The target is the enamine deaminase RidA (YjgF/YER057c/UK114 family) from Actinomycetes.

Target sequence: MGKVIQMERTPINPWSWSVTLGFDQATLVEGHRRQLVCSGQDAVDANGTPLHPDDMAAQIELAMDNLQEVLDGAEMTLANVVRLNVYSTDVDELFKHFPLITERFGGNRFATSVLGVARLAAPQLKVLLEATAVD

Starting nanobody binder, numbered sequentially along the chain: EVQLQASGGGLVQPGGSLRLSCAASGINIGLVVMSWYRQAPGKQREVVATIVFMGITEYQDSVEGRFTISRDMAKNTVYLQMNSLKPEDTAVYFCNARYARKGGAEYWGQGTQVTVSS

Predicted starting complex, target first:
């Protein structure tokens, strides 16, 4: 006797503080068919050239656009993301613009970490998004 | 419907204090950019203080050290504590909420008058 195979995602929040900031303490995923593990997405054009130096907001927008392109390549959307790591060379500056990221996800919540790093691969880049998506 | 209800204005002597409140409904103040603006007679409206994700704050130079923006997430309410008030702080104060994305919605509360005079 088998159950109907359907992907389920359950937010796990022993505490509620992260919910008001748009993320969950964990995302439990059960019964998914595919998992997309993305490389980091940052503010580069189609040739890999960094754009928008010194402009955190523009870099976030382009990194989010690039993430969406990668997801589209697997016929997924931002709604399929269950984990996001955000790396930045300036976390305080990132936080000033962080609603740009949460708004792109449309209020969807999932597991998120934000980390400061000394630099990204290209010195002009200030932010990188690393996602895992499922369906 | 998003609503921002600002309150707490009044008449105060120089050196005094006031606390403004902005009760928000229909919007999560933790996920948007919340600001206090002010507009003095004959002047353009200007941003005074901003609070955003993780409690990051910014202040206009003329009020830094005297004003403190804060919030209570459980009440979905933003505050402006104004200390050491000066006559030049006299203005109508407005609460503002906006989505950060280009073209994102912006909401204004009705103003609350702050008057600083001897």
């Amino acid at each position: 006797m088998g159950k109907v195979i359907q992907m389920e995602r359950t937010p796990i929040n022993p505490w509620s503080w992260s919910v008001t900031l748009g993320f969950d303490q964990a995302t439990l995923v059960e019964g998914h068919r595919r998992q997309l593990v993305c490389s980091g997405q940052d503010a580069v054009d189609a040739n890999g050239t960094p754009l928008h130096p010194d402009d955190m907001a523009a870099q976030i927008e382009l990194a989010m656009d690039n993430l969406q392109e990668v997801l589209d390549g697997a016929e997924m959307t931002l709604a399929n993301v269950v984990r996001l790591n955000v790396y930045s060379t300036d976390v305080d500056e990132l936080f000033k613009h962080f609603p740009l990221i949460t708004e792109r996800f449309g209020g969807n919540r999932f597991a998120t970490s934000v980390l400061g790093v000394a630099r990204l691969a290209a010195p002009q880049l200030k932010v990188l998004l690393e996602a895992t998506a499922v369906d | 419907e998003v609503q921002l209800q600002a309150s707490g204005g009044g008449l105060v002597q120089p050196g005094g204090s006031l606390r403004l409140s902005c009760a928000a409904s229909g919007i999560n103040i933790g996920l948007v950019v919340m600001s206090w603006y002010r507009q003095a007679p004959g002047k353009q409206r200007e941003v005074v203080a901003t609070i955003v994700f993780m409690g990051i704050t910014e202040y206009q130079d003329s009020v830094e050290g005297r004003f403190t923006i804060s919030r209570d997430m459980a009440k979905n309410t933003v505050y402006l504590q104004m200390n050491s008030l000066k006559p030049e702080d006299t203005a109508v104060y407005f609460c503002n909420a906006r989505y950060a994305r280009k073209g994102g919605a912006e909401y204004w509360g009705q103003g609350t008058q702050v008057t600083v005079s001897s």

All structures and binding outcomes here are computed predictions, and none has been measured.

Problem 1. In the binder's CDR2, F53 packs against target L21, F95 and F98, and I56 against target F95 and K96. Is complex formation favoured or disfavoured by F53→L + I56→F?

Solution. Strongly disfavoured, by prediction. No reliable pose emerges, and either mutation could be responsible. The starting design remains the baseline, the best design so far.

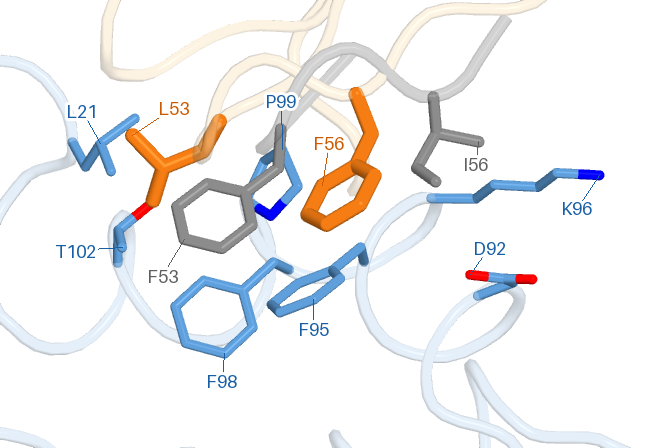
F53→L + I56→F near target L21, F95, K96 and F98, with old side chains gray, new ones orange and target residues blue. Here and below, any dashes link polar atoms that lie close in one sampled model; only those that persist from model to model count as bonds in the text.

Problem 2. Binder F53 rests on target L21, F95 and F98. Would F53→I alone change how the nanobody binds?

Solution. Yes, it is predicted to bind far more weakly, with no dependable pose, so F53 stays. Isoleucine is hydrophobic too, which suggests that this patch needs the reach or flat face of a ring.

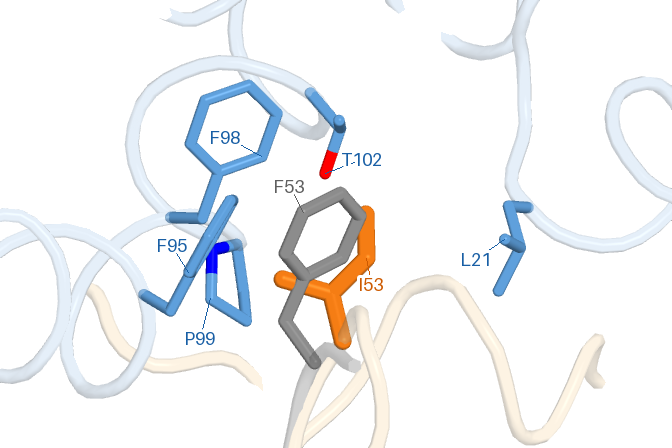
F53→I beside target L21, F95 and F98.

Problem 3. Binder R98, in CDR3, has no steady contact with the target. True or false: R98→E would impair recognition.

Solution. True; predicted recognition suffers badly, the pose becomes uncertain, and R98 is kept. Contacts do not explain this, though reversing the charge might disturb the loop.

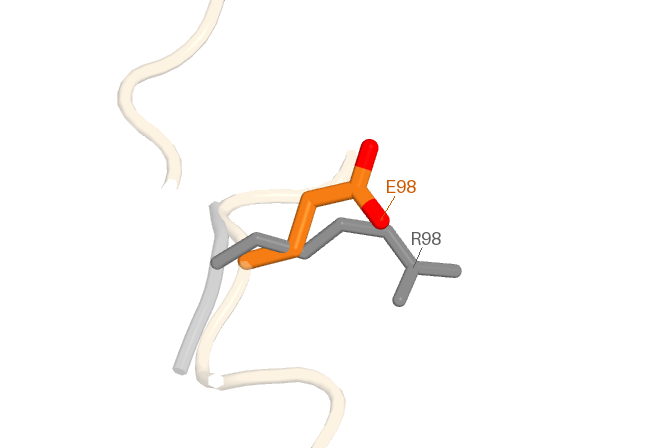
R98→E, with no target residue close enough to be drawn.

Problem 4. Binder L31, in CDR1, touches target L21, while F53 meets target L21, F95 and F98. Does L31→I + F53→W favour or disfavour the complex?

Solution. The complex is predicted to be disfavoured, and the baseline holds. Without a trustworthy pose, the effects of leucine's altered branching and the larger ring cannot be separated.

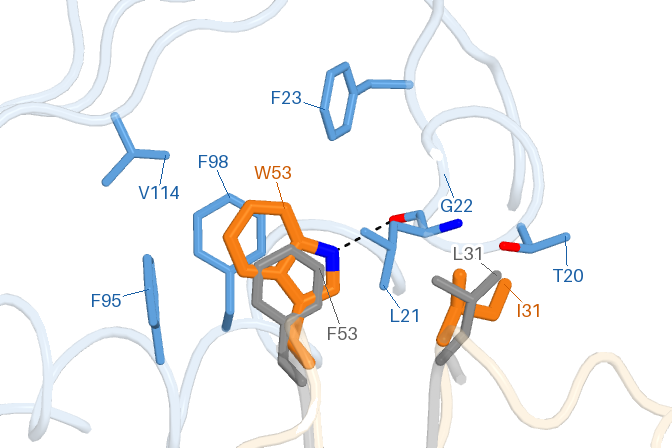
L31→I + F53→W near target L21, F23, F95 and F98.

Problem 5. Binder V52, in CDR2, packs against target K96 and P99. Would V52→F make any difference to binding?

Solution. Yes, predicted binding is stronger, and F52 enters the baseline. It keeps the K96 contact but loses P99. The ring may offer a better surface for lysine's long side chain.

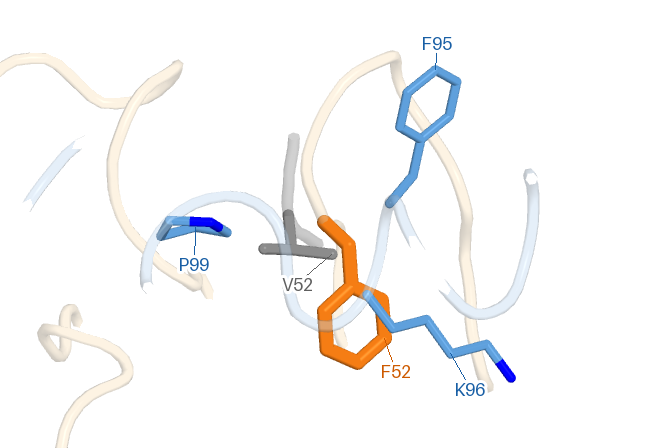
V52→F beside target F95, K96 and P99.

Problem 6. Binder F52 lies against target K96, and I56 now touches target D92, F95 and K96. True or false: F52→V + I56→Y would impair recognition.

Solution. True, according to the prediction, so neither mutation is kept. V52 regains P99, while Y56 touches D92 and K96 but misses F95. Undoing the previous step's gain could explain the decline, so tyrosine's own effect is unclear.

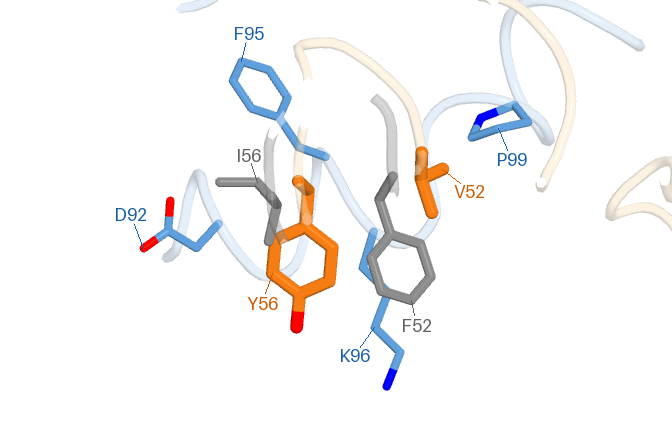
F52→V + I56→Y near target D92, F95, K96 and P99.

Problem 7. Binder Y99, in CDR3, packs against target E103. Is complex formation favoured or disfavoured by Y99→Q?

Solution. Neither; predicted formation is essentially unaffected, and the baseline retains Y99. Glutamine also rests against E103, so this contact apparently does not require a ring.

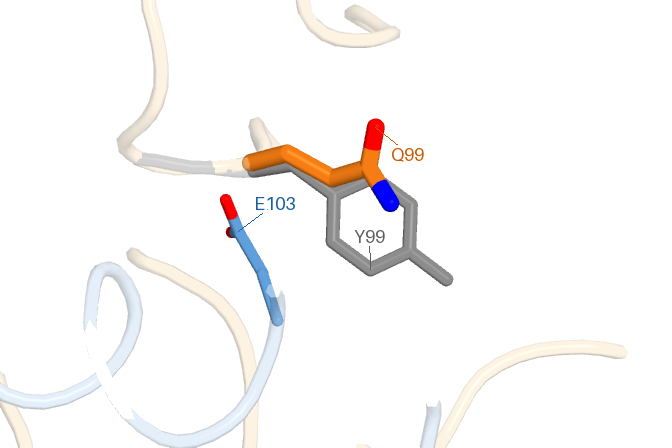
Y99→Q beside target E103.

Problem 8. Binder N28, in CDR1, hydrogen-bonds to the backbone of target T20, and M54, in CDR2, packs against target L21 and F95. Would N28→Y + M54→W alter binding?

Solution. Yes, binding is expected to be much weaker, and the baseline stands. No convincing pose is found. Losing asparagine's hydrogen bond or crowding position 54 could each be the cause.

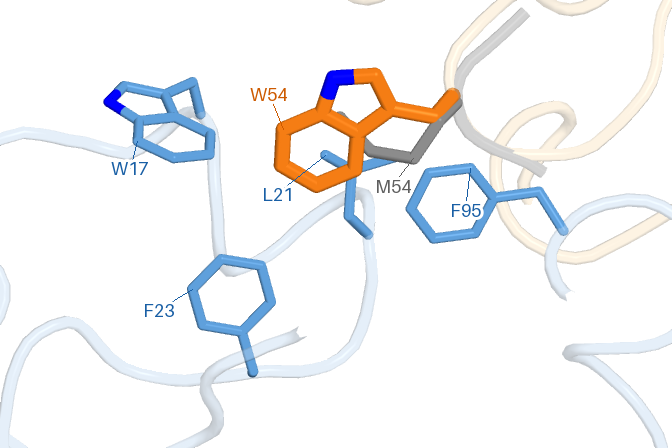
M54→W, one of this step's mutations, near target W17, L21, F23 and F95.

Problem 9. Binder F53 and M54 both touch target L21 and F95, and F53 also meets target F98. True or false: F53→W + M54→Y would impair recognition.

Solution. False; predicted recognition improves, and both mutations join the baseline. W53 keeps the old contacts, adds target F23 and V114, and hydrogen-bonds to the L21 backbone. Y54 keeps L21 and F95 and adds target W17. Meanwhile, binder L31 loses target G22, and binder I56 loses D92 and K96.

The larger rings probably cover the hydrophobic patch more fully, though neither can take sole credit. The loss in step 4 evidently does not rule out W53.

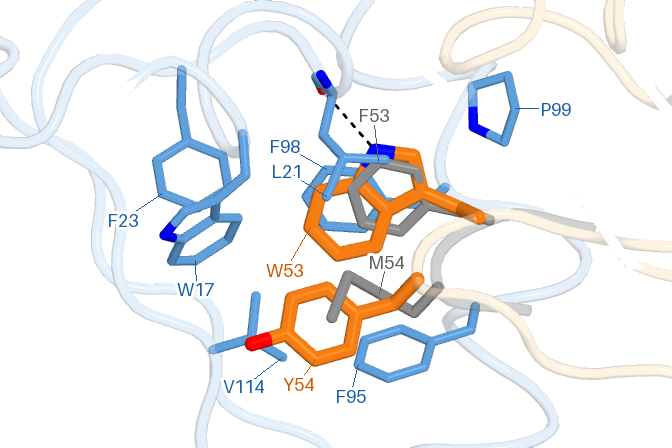
F53→W + M54→Y among target W17, L21, F23, F95, F98 and V114.

Problem 10. Binder G30, in CDR1, only grazes target T20 and L21, and Y99 leans on target E103. Does G30→D + Y99→R favour or disfavour the complex?

Solution. The prediction heavily disfavours it and yields no reliable pose, so both are dropped. Aspartate may fit poorly where glycine leaves little room, but arginine could also be responsible, despite its charge complementing E103.

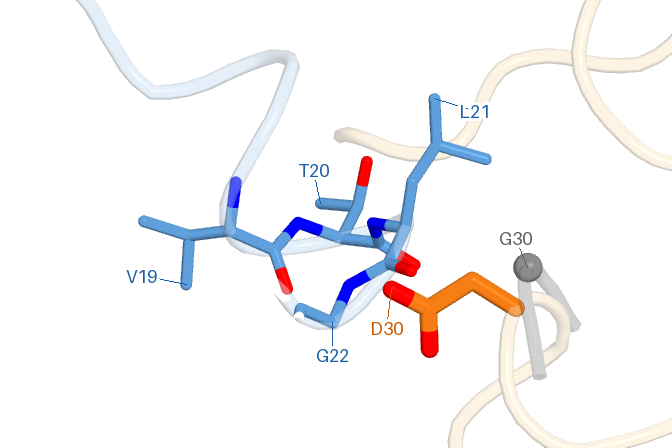
G30→D laid onto the earlier design's pose, near target V19, T20, L21 and G22.

Problem 11. Binder W53 hydrogen-bonds to the target's L21 backbone and packs against L21, F23, F95, F98 and V114, while binder I56 touches only F95. Would W53→Y + I56→V change binding?

Solution. Yes, modelled binding is stronger, and the pair becomes part of the baseline. Y53 keeps the hydrogen bond and the packing on L21, F95 and F98, but gives up F23 and V114. V56 touches target D92, F95 and K96. Binder L31 regains target G22, and Y54 loses target W17.

The smaller side chains may together let CDR2 settle more closely, with fit mattering more than bulk.

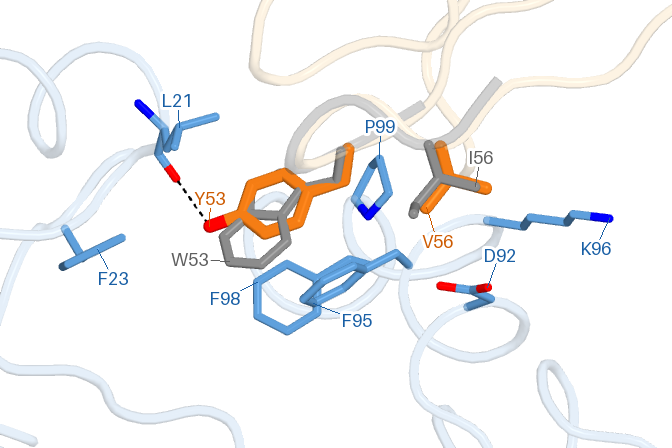
W53→Y + I56→V near target L21, D92, F95, K96 and F98.

Problem 12. Binder A100, in CDR3, packs against target P99 and L100, and its backbone hydrogen-bonds to target E103. True or false: A100→M would impair recognition.

Solution. False; recognition is predicted to improve, and M100 is carried forward. It preserves those interactions and also reaches target H97. The longer, flexible side chain probably covers helix surface that alanine leaves bare.

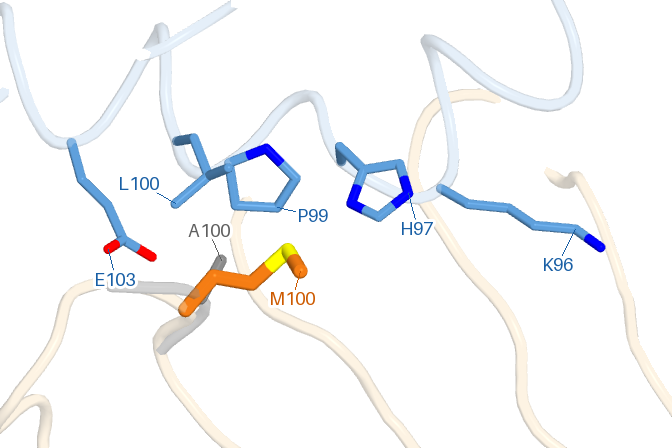
A100→M beside target H97, P99, L100 and E103.

Problem 13. Binder N28 and Y53 hydrogen-bond to the backbone of target T20 and L21, respectively, and Y53 packs against L21, F95 and F98. Is complex formation favoured or disfavoured by N28→S + Y53→I?

Solution. Sharply disfavoured in the prediction, with no dependable pose, so the baseline is unchanged. Isoleucine at 53 was harmful alone in step 2 and may be enough to explain this, leaving serine's effect unknown.

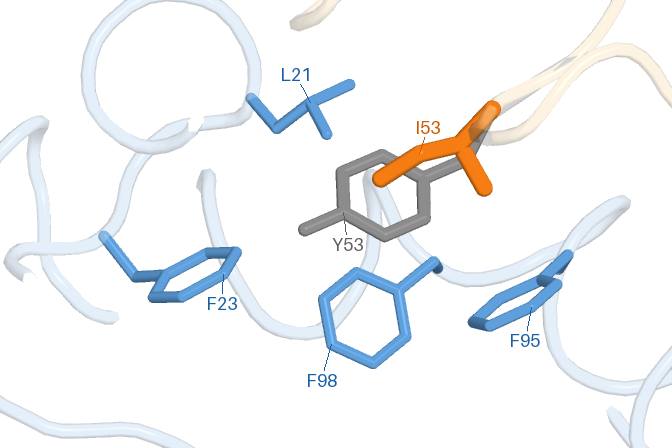
Y53→I, one of this step's mutations, near target L21, F23, F95 and F98.

Problem 14. Binder Y53 and Y54 both cover target L21 and F95, and Y53 adds F98 and the hydrogen bond to L21. Would Y53→A + Y54→V affect binding?

Solution. Yes, computed binding is far weaker, and both tyrosines stay. No credible pose remains, probably because such short side chains leave the hydrophobic patch uncovered.

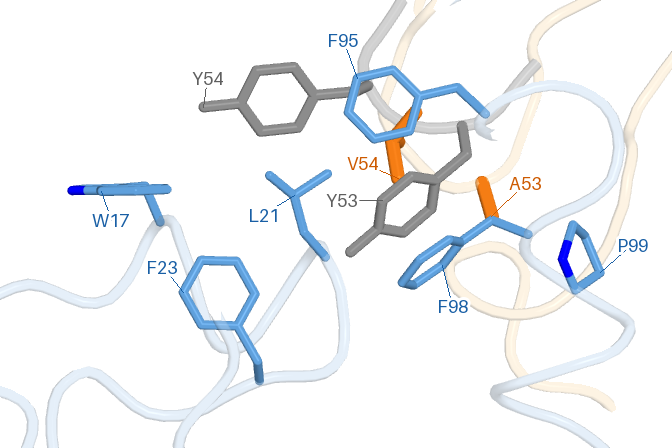
Y53→A + Y54→V near target W17, L21, F95 and F98.

Problem 15. Binder Y53 hydrogen-bonds to target L21 and packs against L21, F95 and F98, while Y99 contacts target E103. True or false: Y53→Q + Y99→T would impair recognition.

Solution. True; the predicted loss is large, the pose is uncertain, and neither is adopted. Glutamine can hydrogen-bond but lacks a hydrophobic ring. Since position 99 tolerated a change in step 7, position 53 is the likelier cause, though threonine is not tested alone.

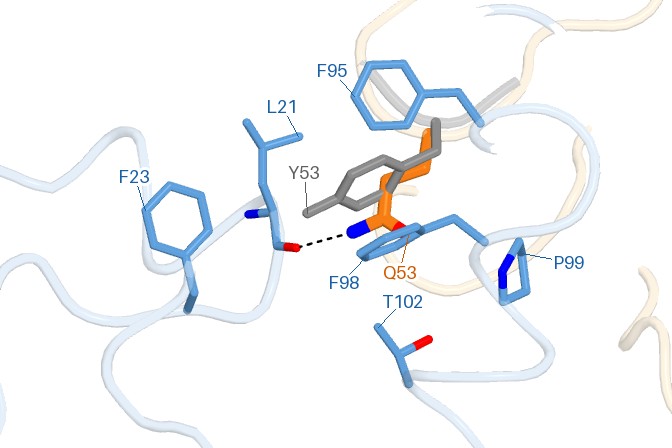
Y53→Q, one of this step's mutations, near target L21, F23, F95 and F98.

Problem 16. Binder F52 packs against target K96. Does F52→M favour or disfavour the complex?

Solution. It is predicted to disfavour the complex strongly, so F52 stays. M52 still touches K96, but binder V56 loses target D92. That small shift hardly explains so large a drop. As phenylalanine also outperforms valine, its rigid ring may help position CDR2.

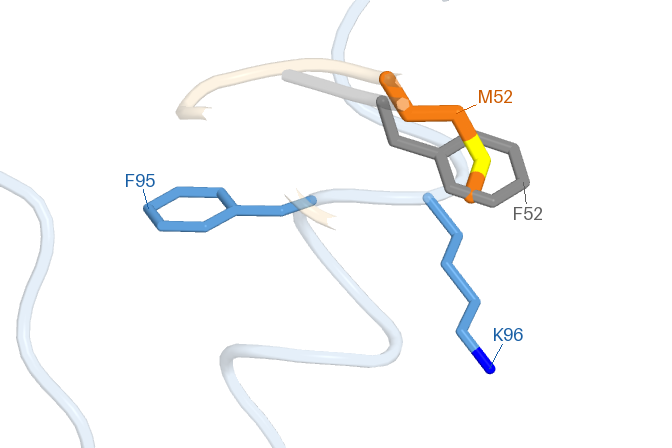
F52→M beside target F95 and K96.

The best design overall comes from step 12 and carries V52→F + F53→Y + M54→Y + I56→V + A100→M. It is predicted to bind far better than the starting design, with a confidently modelled interface.

Final sequence: EVQLQASGGGLVQPGGSLRLSCAASGINIGLVVMSWYRQAPGKQREVVATIFYYGVTEYQDSVEGRFTISRDMAKNTVYLQMNSLKPEDTAVYFCNARYMRKGGAEYWGQGTQVTVSS

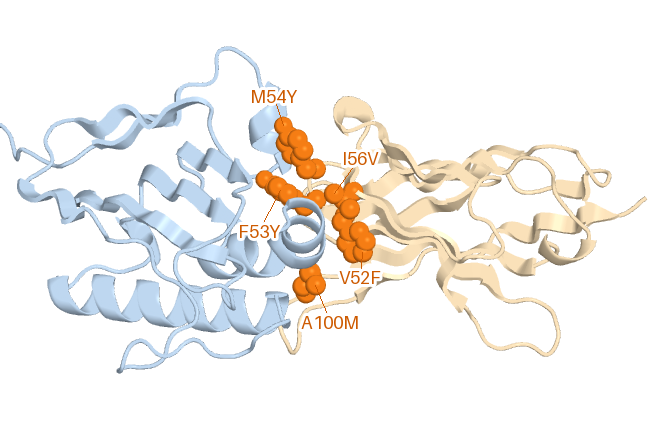
The whole final complex, with the target pale blue, the binder pale orange and side chains that differ from the start as orange spheres.

For this target, the predictions favour an aromatic CDR2. Binder position 53 needs a ring against target L21, F95 and F98, and the best design's tyrosine also hydrogen-bonds to the L21 backbone. Beside it, the favoured combination has Y54 on target L21 and F95, F52 on target K96, and a compact V56 against target D92, F95 and K96. In CDR3, methionine at 100 suits target H97, P99 and L100, while position 99 accepts tyrosine or glutamine.

The best design also retains hydrogen bonds from binder N28 to the target's T20 backbone and from the backbone of binder M100 and R101 to target E103. Binder E58 forms a salt bridge with target K96, and binder L31 and framework M73 pack around target T20 to G22.

The predictions argue against non-aromatic residues at binder position 53, methionine at 52 and glutamate at 98. Mutations at 28, 30 and 31 appear only in losing pairs, so they call for caution, but their individual effects remain unknown.